A binder to this site on the DUF1799 domain-containing protein from Pseudomonas has to reconcile two kinds of chemistry. The largely helical surface offers phenylalanine, methionine and alanine side chains for burial, but among them lie acidic groups that are costly to remove from water without a polar partner. The binder here is a nanobody (VHH). All structures are computed, and each outcome reflects a prediction about the interface, not a measured affinity.

The target sequence is: MTPTDLPEQTVEVWPDAWPAFRLFEALGTQWRQGSGRPTGLDYGVVPAVASMLGIDRHALAALFSDLRVMEAEALAAMAETAE

The starting nanobody is: QVQLQESGGGLVQPGGSLRLSCAASGSLSSFLYVGWYRQDPGKGRELVALIFRRGHTVYAGSVKGRFTISRDNAKNTVYLEMSSLKPEDTAVYYCNAMRLSIGGGRTDFWGQGTQVTVSS

This is the structural model for those sequences.
């Protein structure tokens, strides 16, 4: 018996920034440093951290742009407190 | 020392609306984000909505389109407008604010929570 009519890719995907937020939160110790200031997240560790959170590789690609927005917000906030 | 005070919770019928408020004792501009989590008894807290300093918002999928987060910096207050409420929205709602320091260190502040009950 085949699951005849419902291929896996027909599941409706909600536009949801929650997985990007979980990843952003977990990366809180992975800021690259330059001249005593954060310059951005270390993207080299992102796949490993995502794996530890149970975020599969396909979901990671979909959330990348949201992660970059959160990174930019954080860098701006840290720059304003760096005095 | 930052204090967060929630208000606006209560009992409402399904399909109804509520507005939650979170008043901060300090400037909202000092936080990376402010927003709301909720918790059912015996479960962990789950994200509802956050608003970042520059206005970017994050919503849980279950509330997107029904809830709207906003802020009033002059009053140091963040709001959650909840509409089309469902029984599954019943929970204690907590205000959360997160501040980053230089070097990426973080401090989280939490309110005491406000009960929202949606029942027929």
């Amino acid at each position: 018996m085949t699951p005849t009519d419902l291929p896996e890719q027909t599941v409706e995907v909600w536009p949801d920034a929650w997985p990007a937020f979980r990843l952003f939160e977990a990366l809180g110790t992975q800021w690259r440093q330059g001249s005593g200031r954060p310059t951005g997240l270390d993207y080299g560790v992102v796949p490993a951290v995502a794996s530890m959170l149970g975020i599969d590789r396909h979901a990671l690609a979909a959330l990348f742009s949201d992660l970059r927005v959160m990174e930019a917000e954080a860098l701006a906030a840290m720059a304003e407190t760096a005095e | 020392q930052v204090q967060l005070q929630e208000s606006g919770g209560g009992l409402v019928q399904p399909g109804g609306s509520l507005r939650l408020s979170c008043a901060a004792s300090g400037s909202l501009s000092s936080f990376l984000y402010v927003g709301w989590y909720r918790q059912d008894p015996g479960k962990g807290r789950e994200l509802v909505a956050l608003i970042f300093r520059r206005g970017h918002t994050v919503y849980a999928g279950s509330v997107k389109g029904r809830f709207t987060i906003s802020r009033d910096n002059a009053k140091n207050t963040v709001y959650l407008e909840m509409s089309s409420l469902k029984p599954e929205d019943t929970a204690v709602y907590y205000c959360n604010a997160m501040r980053l320091s230089i070097g990426g260190g973080r401090t989280d502040f939490w309110g005491q929570g406000t009960q929202v009950t949606v029942s027929s």

Numbering runs sequentially along each chain and follows no antibody scheme. Each mutant carries one or more swaps and is compared with the reference, the best design so far, which is initially the starting nanobody.

## Mutant 1: L32Q

L32Q puts an amide in CDR1, where the leucine rests against target F24, E73 and A74. Predicted binding is weaker. The mutant cannot be placed reliably, so its contacts are unknown, but a polar group is probably a poor match for the phenyl ring and alanine at this spot.

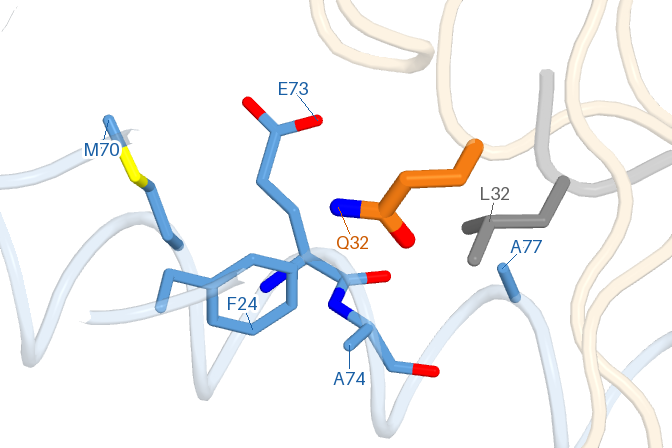
L32Q, with the old side chain in gray, the new one in orange and target F24, M70, E73, A74 and A77 in blue. In every panel, a dashed line is a polar contact in that particular model; the discussion ignores those that don't recur across predictions.

## Mutant 2: R53W+G104R

R53W+G104R replaces a CDR2 arginine that contacts target A77 and pairs with E80, along with a CDR3 glycine that grazes target G28, W31 and M78. Predicted binding is essentially unchanged, and the reference stays. W53 lies against target A76 and E80 and makes a backbone hydrogen bond to E73. R104 finds no lasting partner, while binder I102 reaches target P38. The new contacts may offset the lost salt bridge.

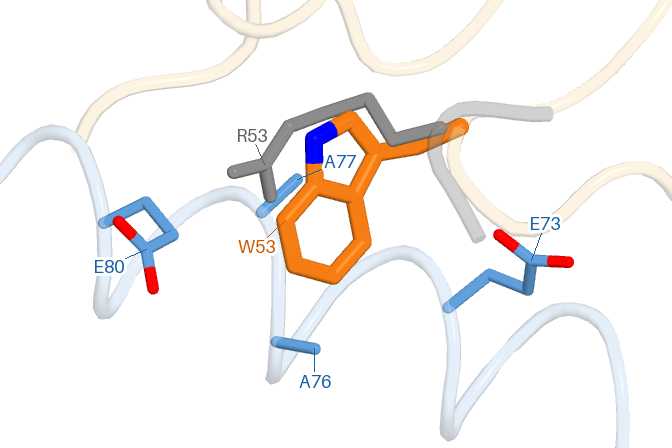
R53W beside target E73, A76, A77 and E80.

## Mutant 3: F52Y+R54D

Both swaps in F52Y+R54D fall in CDR2. F52 sits against target F21, M70 and E73, and R54 meets that same glutamate through packing and a backbone hydrogen bond. The predicted effect is negative, and no dependable pose emerges. A buried hydroxyl or a carboxylate near target E73 could each be responsible.

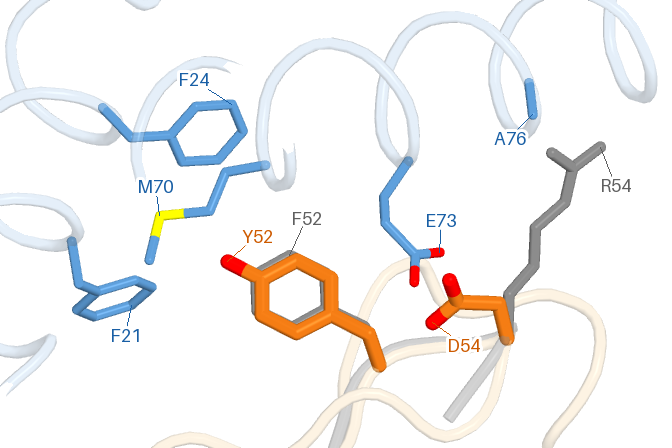
F52Y+R54D laid onto the reference pose, with target F21, F24, M70, E73 and A76.

## Mutant 4: R53L+R54G

R53L+R54G removes both CDR2 arginines, the first in contact with target A77 and E80, the second with E73. The predicted effect is neutral. L53 still covers target A77, and both new residues form backbone hydrogen bonds to target E73. Neither positive charge appears essential, perhaps because the main chain does much of the work.

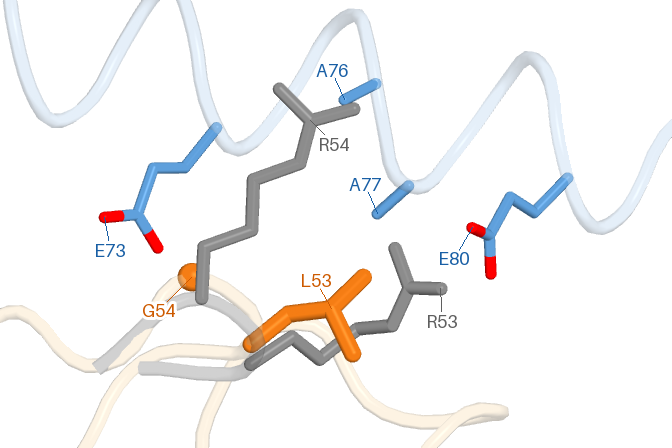
R53L+R54G facing target E73, A76, A77 and E80.

## Mutant 5: Y33V

Y33V shortens a CDR1 residue whose ring touches target F21 and which hydrogen-bonds to target E25. Predicted binding holds about level. V33 makes no persistent contact, but binder M98 now leans on target F21, which may compensate for the missing ring.

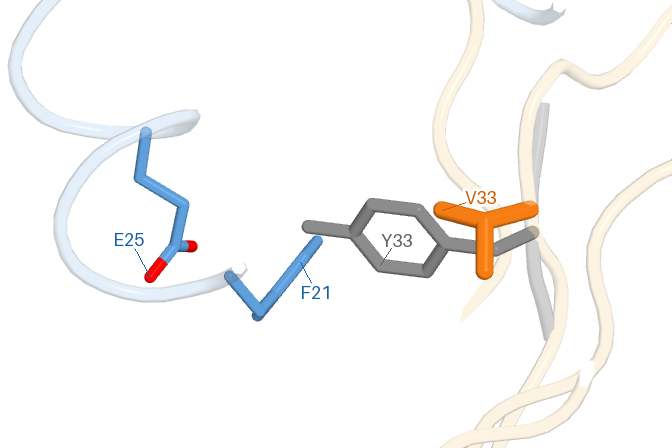
Y33V near target F21 and E25.

## Mutant 6: L50W

L50W enlarges a CDR2 leucine that abuts target F21. The swap is predicted to impair binding. The model settles on no trustworthy arrangement; a plausible reading is that the indole, although hydrophobic, is too bulky for the space beside this phenylalanine.

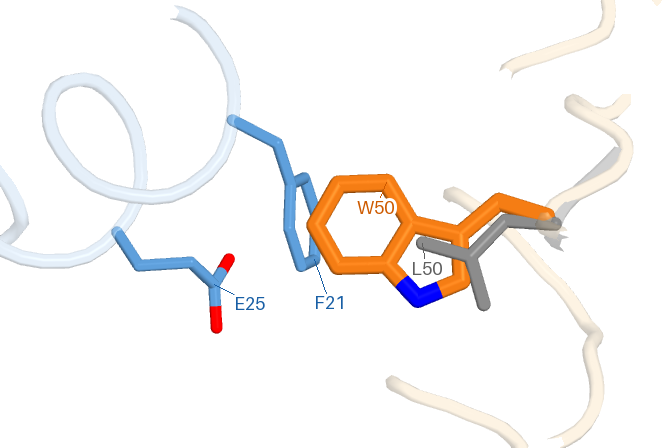
L50W superimposed on the reference pose, with target F21 and E25.

## Mutant 7: R54V+I102M

R54V+I102M alters the arginine that engages target E73 and a CDR3 isoleucine lying on target A82. There is little change in predicted binding. V54 still touches target E73 but lacks the backbone hydrogen bond, while M102 keeps target A82 and adds a backbone bond to T81. Binder K64 also pairs with target D16, and binder F52 loses target E73. Gains and losses seem to cancel.

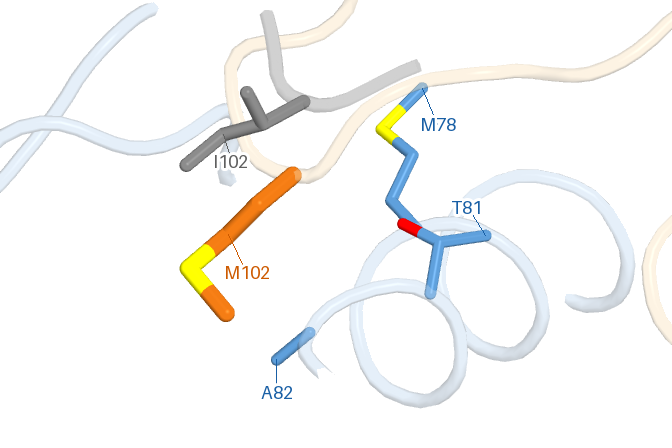
I102M alongside target M78, T81 and A82.

## Mutant 8: Y33Q

Y33Q exchanges the tyrosine that contacts target F21 and E25 for a flexible amide. Binding is predicted to be weaker. Q33 reaches target F21 without bonding to E25, and binder R99 picks up target T81. Valine loses the same hydrogen bond harmlessly, so the likelier cost is an unsatisfied amide against an aromatic ring.

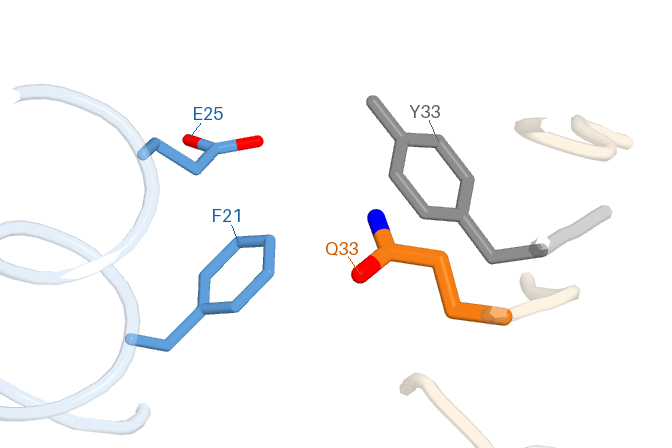
Y33Q with target F21 and E25.

## Mutant 9: H56Y+I102A

H56Y+I102A enlarges a CDR2 histidine that touches target V69 and trims the isoleucine on target A82. The pair is predicted to improve binding and becomes the reference. Y56 spreads across target A17, D66, V69 and M70 and hydrogen-bonds to D66, while A102 retains target A82. A ring for the nonpolar surface and a hydroxyl for the acid offer a likely explanation, although neither swap is tested alone.

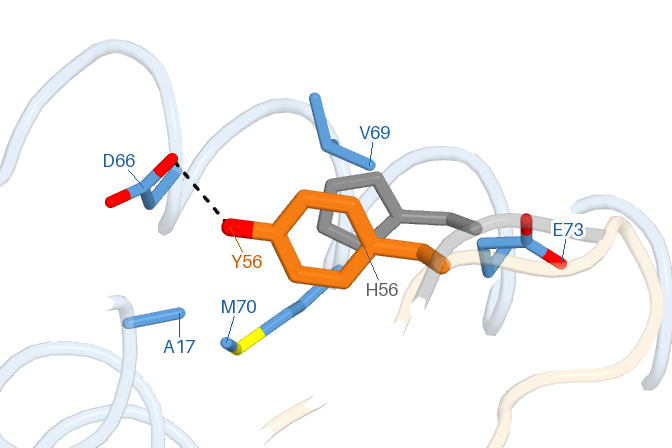
H56Y among target A17, D66, V69, M70 and E73.

## Mutant 10: R53I+V58I

R53I+V58I places two isoleucines in CDR2, where R53 contacts target A77 and E80, and V58 contacts target A17 and F21. Predicted binding is stronger, and both swaps are carried forward. I53 lies against target E73 and A77, with a backbone hydrogen bond to E73, and I58 keeps the valine's partners. Binder L32, R54 and Y56 gain contacts with target A77, A76 and E73, respectively, suggesting that the pair seats the nanobody more closely along the helix.

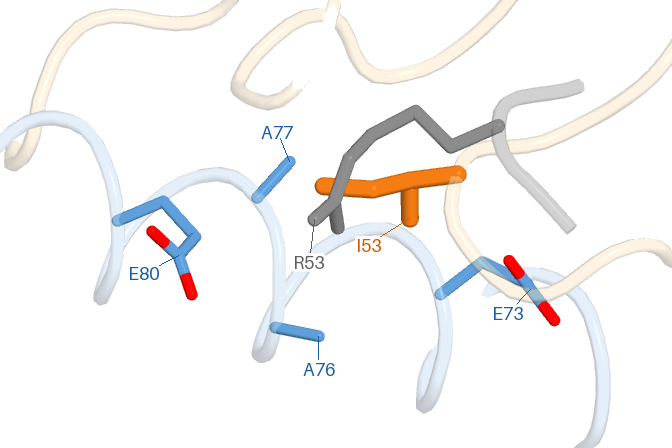
R53I against target E73, A76, A77 and E80.

## Mutant 11: Y56L+S101K

Y56L+S101K replaces the tyrosine, now bonded to target D66 and touching V69, M70 and E73, and a CDR3 serine that brushes target M78 and T81. The predicted effect is strongly negative. L56 holds only target V69 and M70, and K101 remains peripheral. Binder I53 loses its packing against target E73 and A77, although binder I58 gains target M70. A loosening of CDR2 seems likely, but the lysine may contribute.

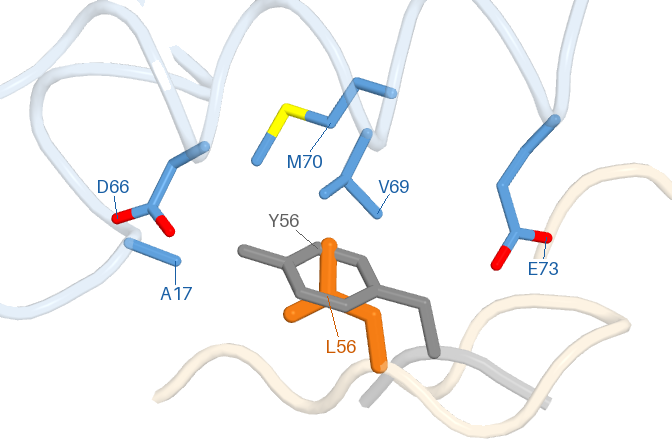
Y56L near target A17, D66, V69, M70 and E73.

## Mutant 12: L32R+F52L

L32R+F52L changes the leucine that meets target F24, E73, A74 and A77, and the phenylalanine that meets target F21, M70 and E73. Predicted binding is much weaker, with no credible pose. Placing a charge among nonpolar groups while removing an aromatic ring probably disrupts the center of the interface, though the two costs cannot be separated.

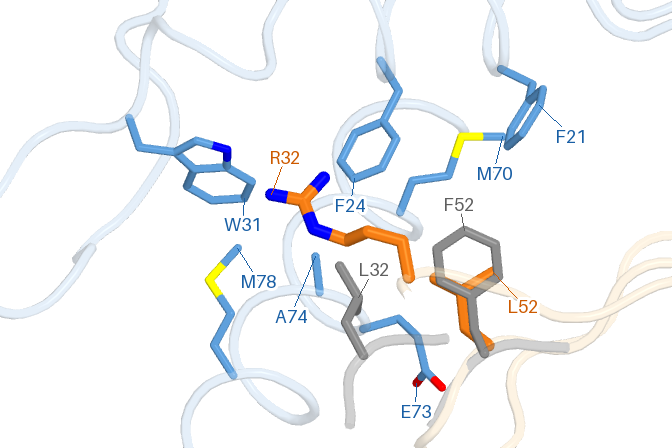
L32R+F52L amid target F21, F24, W31, M70, E73, A74 and M78.

## Mutant 13: F31Y+Y56E

F31Y+Y56E modifies a CDR1 phenylalanine with no stable contact and the tyrosine that spans target D66, V69, M70 and E73. Predicted binding is about the same, so the reference stands. Y31 stays unengaged. E56 touches target V69 and E73, lacks the bond to D66 and brings like charge near E73. The contacts do not explain this tolerance, which cautions against treating the tyrosine's hydrogen bond as indispensable.

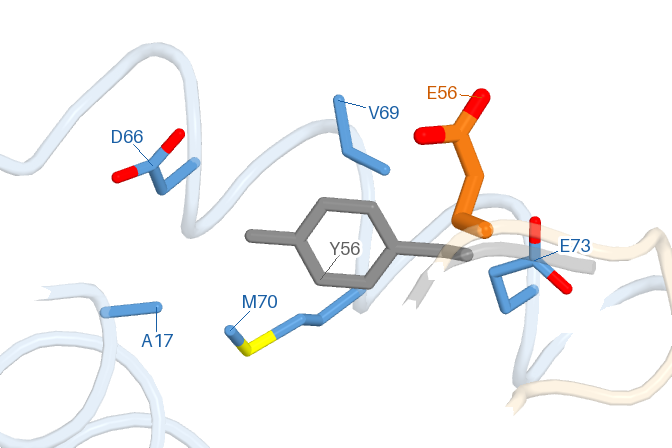
Y56E beside target A17, D66, V69, M70 and E73.

## Mutant 14: F31S+L50N

F31S+L50N puts polar residues at the unengaged F31 and at the leucine resting on target F21. Together they are predicted to impair binding. S31 has no regular partner, and N50 only skims target F21. Binder I58 gains target M70, while binder A102 loses a backbone hydrogen bond that it makes to target T81 in the reference. Poorer cover of the target phenylalanine is the most direct interpretation.

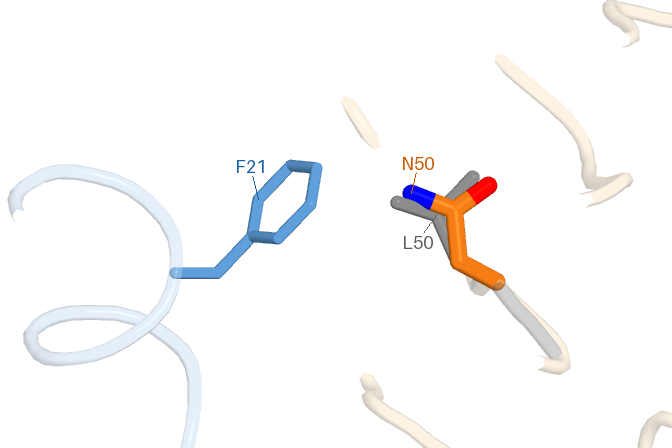
L50N and target F21, with the old binder laid onto the new pose.

## Mutant 15: Y59F+R106L

Y59F+R106L takes the hydroxyl from a CDR2 tyrosine that scarcely reaches target P15, and replaces the CDR3 arginine salt-bridged to target E25. The predicted effect is negative. F59 grazes target D16, L106 has no sustained contact, and binder Y33 loses its hydrogen bond to target E25. Depriving this carboxylate of both polar partners may account for the decline.

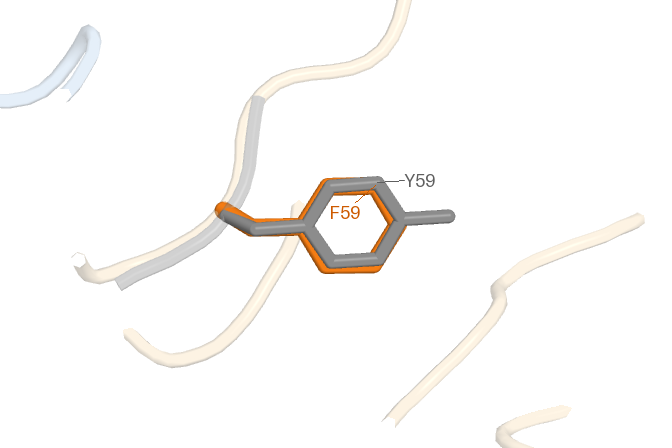
Y59F, with no target residue close enough to be drawn.

## Mutant 16: S30K+R106Q

S30K+R106Q changes a CDR1 serine at the fringe of target A77, E80 and T81, and the arginine paired with target E25. Predicted binding hardly moves. K30 lies along target E80, and Q106 lightly touches target E25 and G28. Binder I58 gains target M70, and binder A102 gives up its bond to target T81. The salt bridge thus seems dispensable here, possibly because binder Y33 still bonds to target E25 or because the lysine compensates.

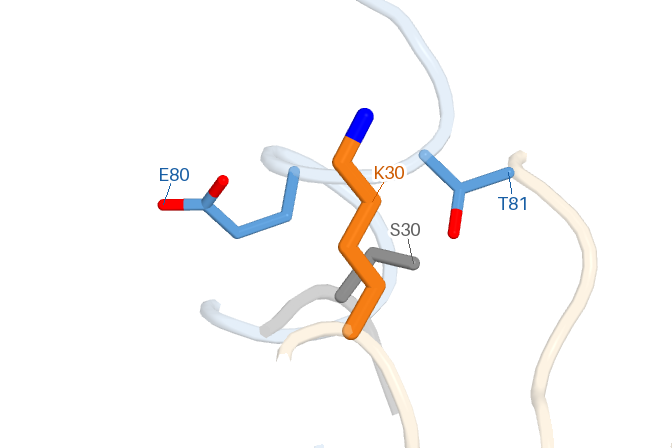
S30K next to target E80 and T81.

## Mutant 17: G104D+R106Y

G104D+R106Y alters two CDR3 residues, the glycine skirting target G28 and M78 and the arginine bound to target E25. Weaker binding is predicted. The pose shifts, with Y106 on target G28 and D104 lacking a steady partner. Binder A102 loses target T81 and A82, although binder I58 gains target M70. The pair may displace CDR3 from the end of the target helix.

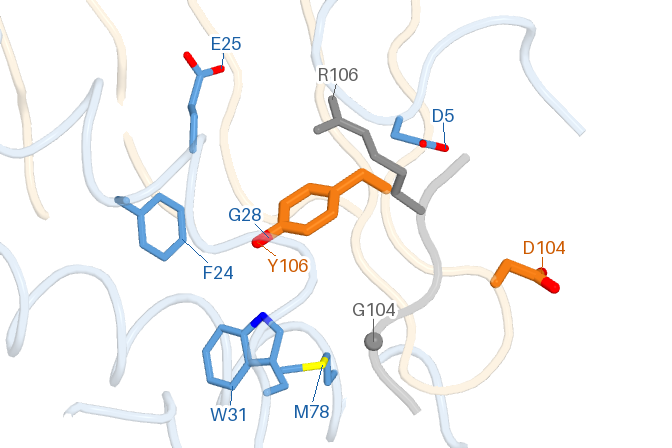
G104D+R106Y with target D5, F24, E25, G28, W31 and M78.

## Mutant 18: D108S

D108S neutralizes a CDR3 aspartate that has no consistent contact with the target. The predicted effect is positive, and this mutant becomes the reference. S108 is equally unengaged, while binder I58 loses target A17 and binder A102 loses its bond to target T81. These contacts do not account for the gain; reduced long-range repulsion from an acidic target is one possibility.

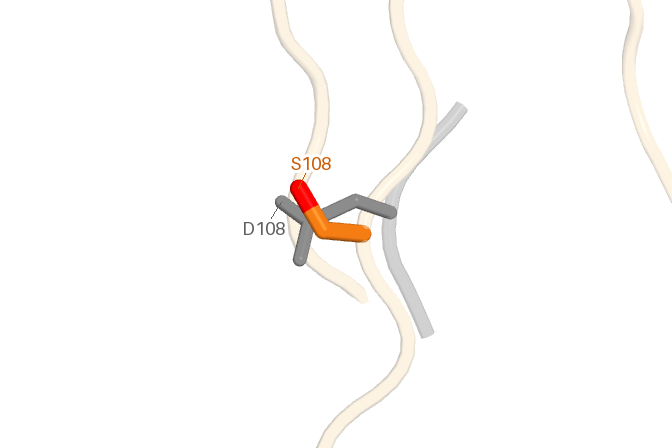
D108S, with no target residue near enough to appear.

## Mutant 19: L32F+G104N

L32F+G104N enlarges the leucine set against target F24, E73, A74 and A77, and the glycine that brushes target G28, P38 and M78. The combination is predicted to impair binding. F32 keeps the leucine's partners, and N104 bonds to the backbone of target G28 and touches M78. Binder S30 and A102 gain contacts with target E80 and T81, respectively, but binder Y33 parts from target E25 and binder F52 from target M70. The added bulk may be trading central contacts for less useful peripheral ones.

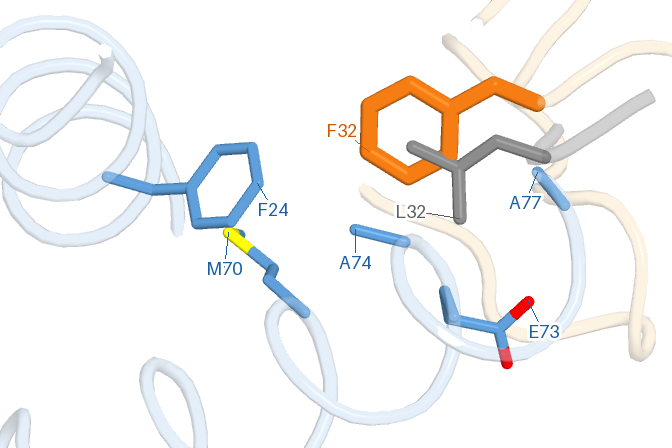
L32F against target F24, M70, E73, A74 and A77.

## The resulting design

The best design is mutant 18, which carries R53I+H56Y+V58I+I102A+D108S. Its predicted binding is much stronger than that of the starting nanobody, and its interface is modelled with confidence.

Its sequence is: QVQLQESGGGLVQPGGSLRLSCAASGSLSSFLYVGWYRQDPGKGRELVALIFIRGYTIYAGSVKGRFTISRDNAKNTVYLEMSSLKPEDTAVYYCNAMRLSAGGGRTSFWGQGTQVTVSS

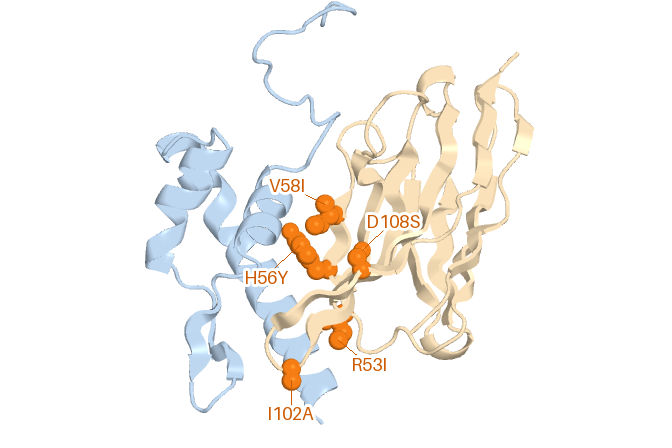
The final complex, with the target in pale blue, the binder in pale orange and side chains that differ from the start as orange spheres.

The predictions favor a closely fitted hydrophobic center, with binder L32 against target F24 and A74, binder L50 against target F21, and binder F52 against target F21 and M70. Around it they favor isoleucines at binder positions 53 and 58 and a tyrosine at 56 that covers target V69 and M70 while bonding to D66, although each arrives in a paired swap and glutamate is also tolerated at 56. In CDR3, L100 covers target A74 and M78, alanine suffices at 102, and neutral serine is preferred to aspartate at 108.

The target's acids appear to need no particular salt bridge. Backbone hydrogen bonds from binder positions 53 and 54 serve target E73 with varied side chains, and binder Y33 and R106 serve target E25, where losing one partner is sometimes tolerated. The predictions argue against removing both of those partners, against glutamine at binder position 33, and against the combination Y56L+S101K. Most consistently, they disfavor changes in polarity or size at binder positions 32, 50 and 52, where every mutant tried has weaker predicted binding.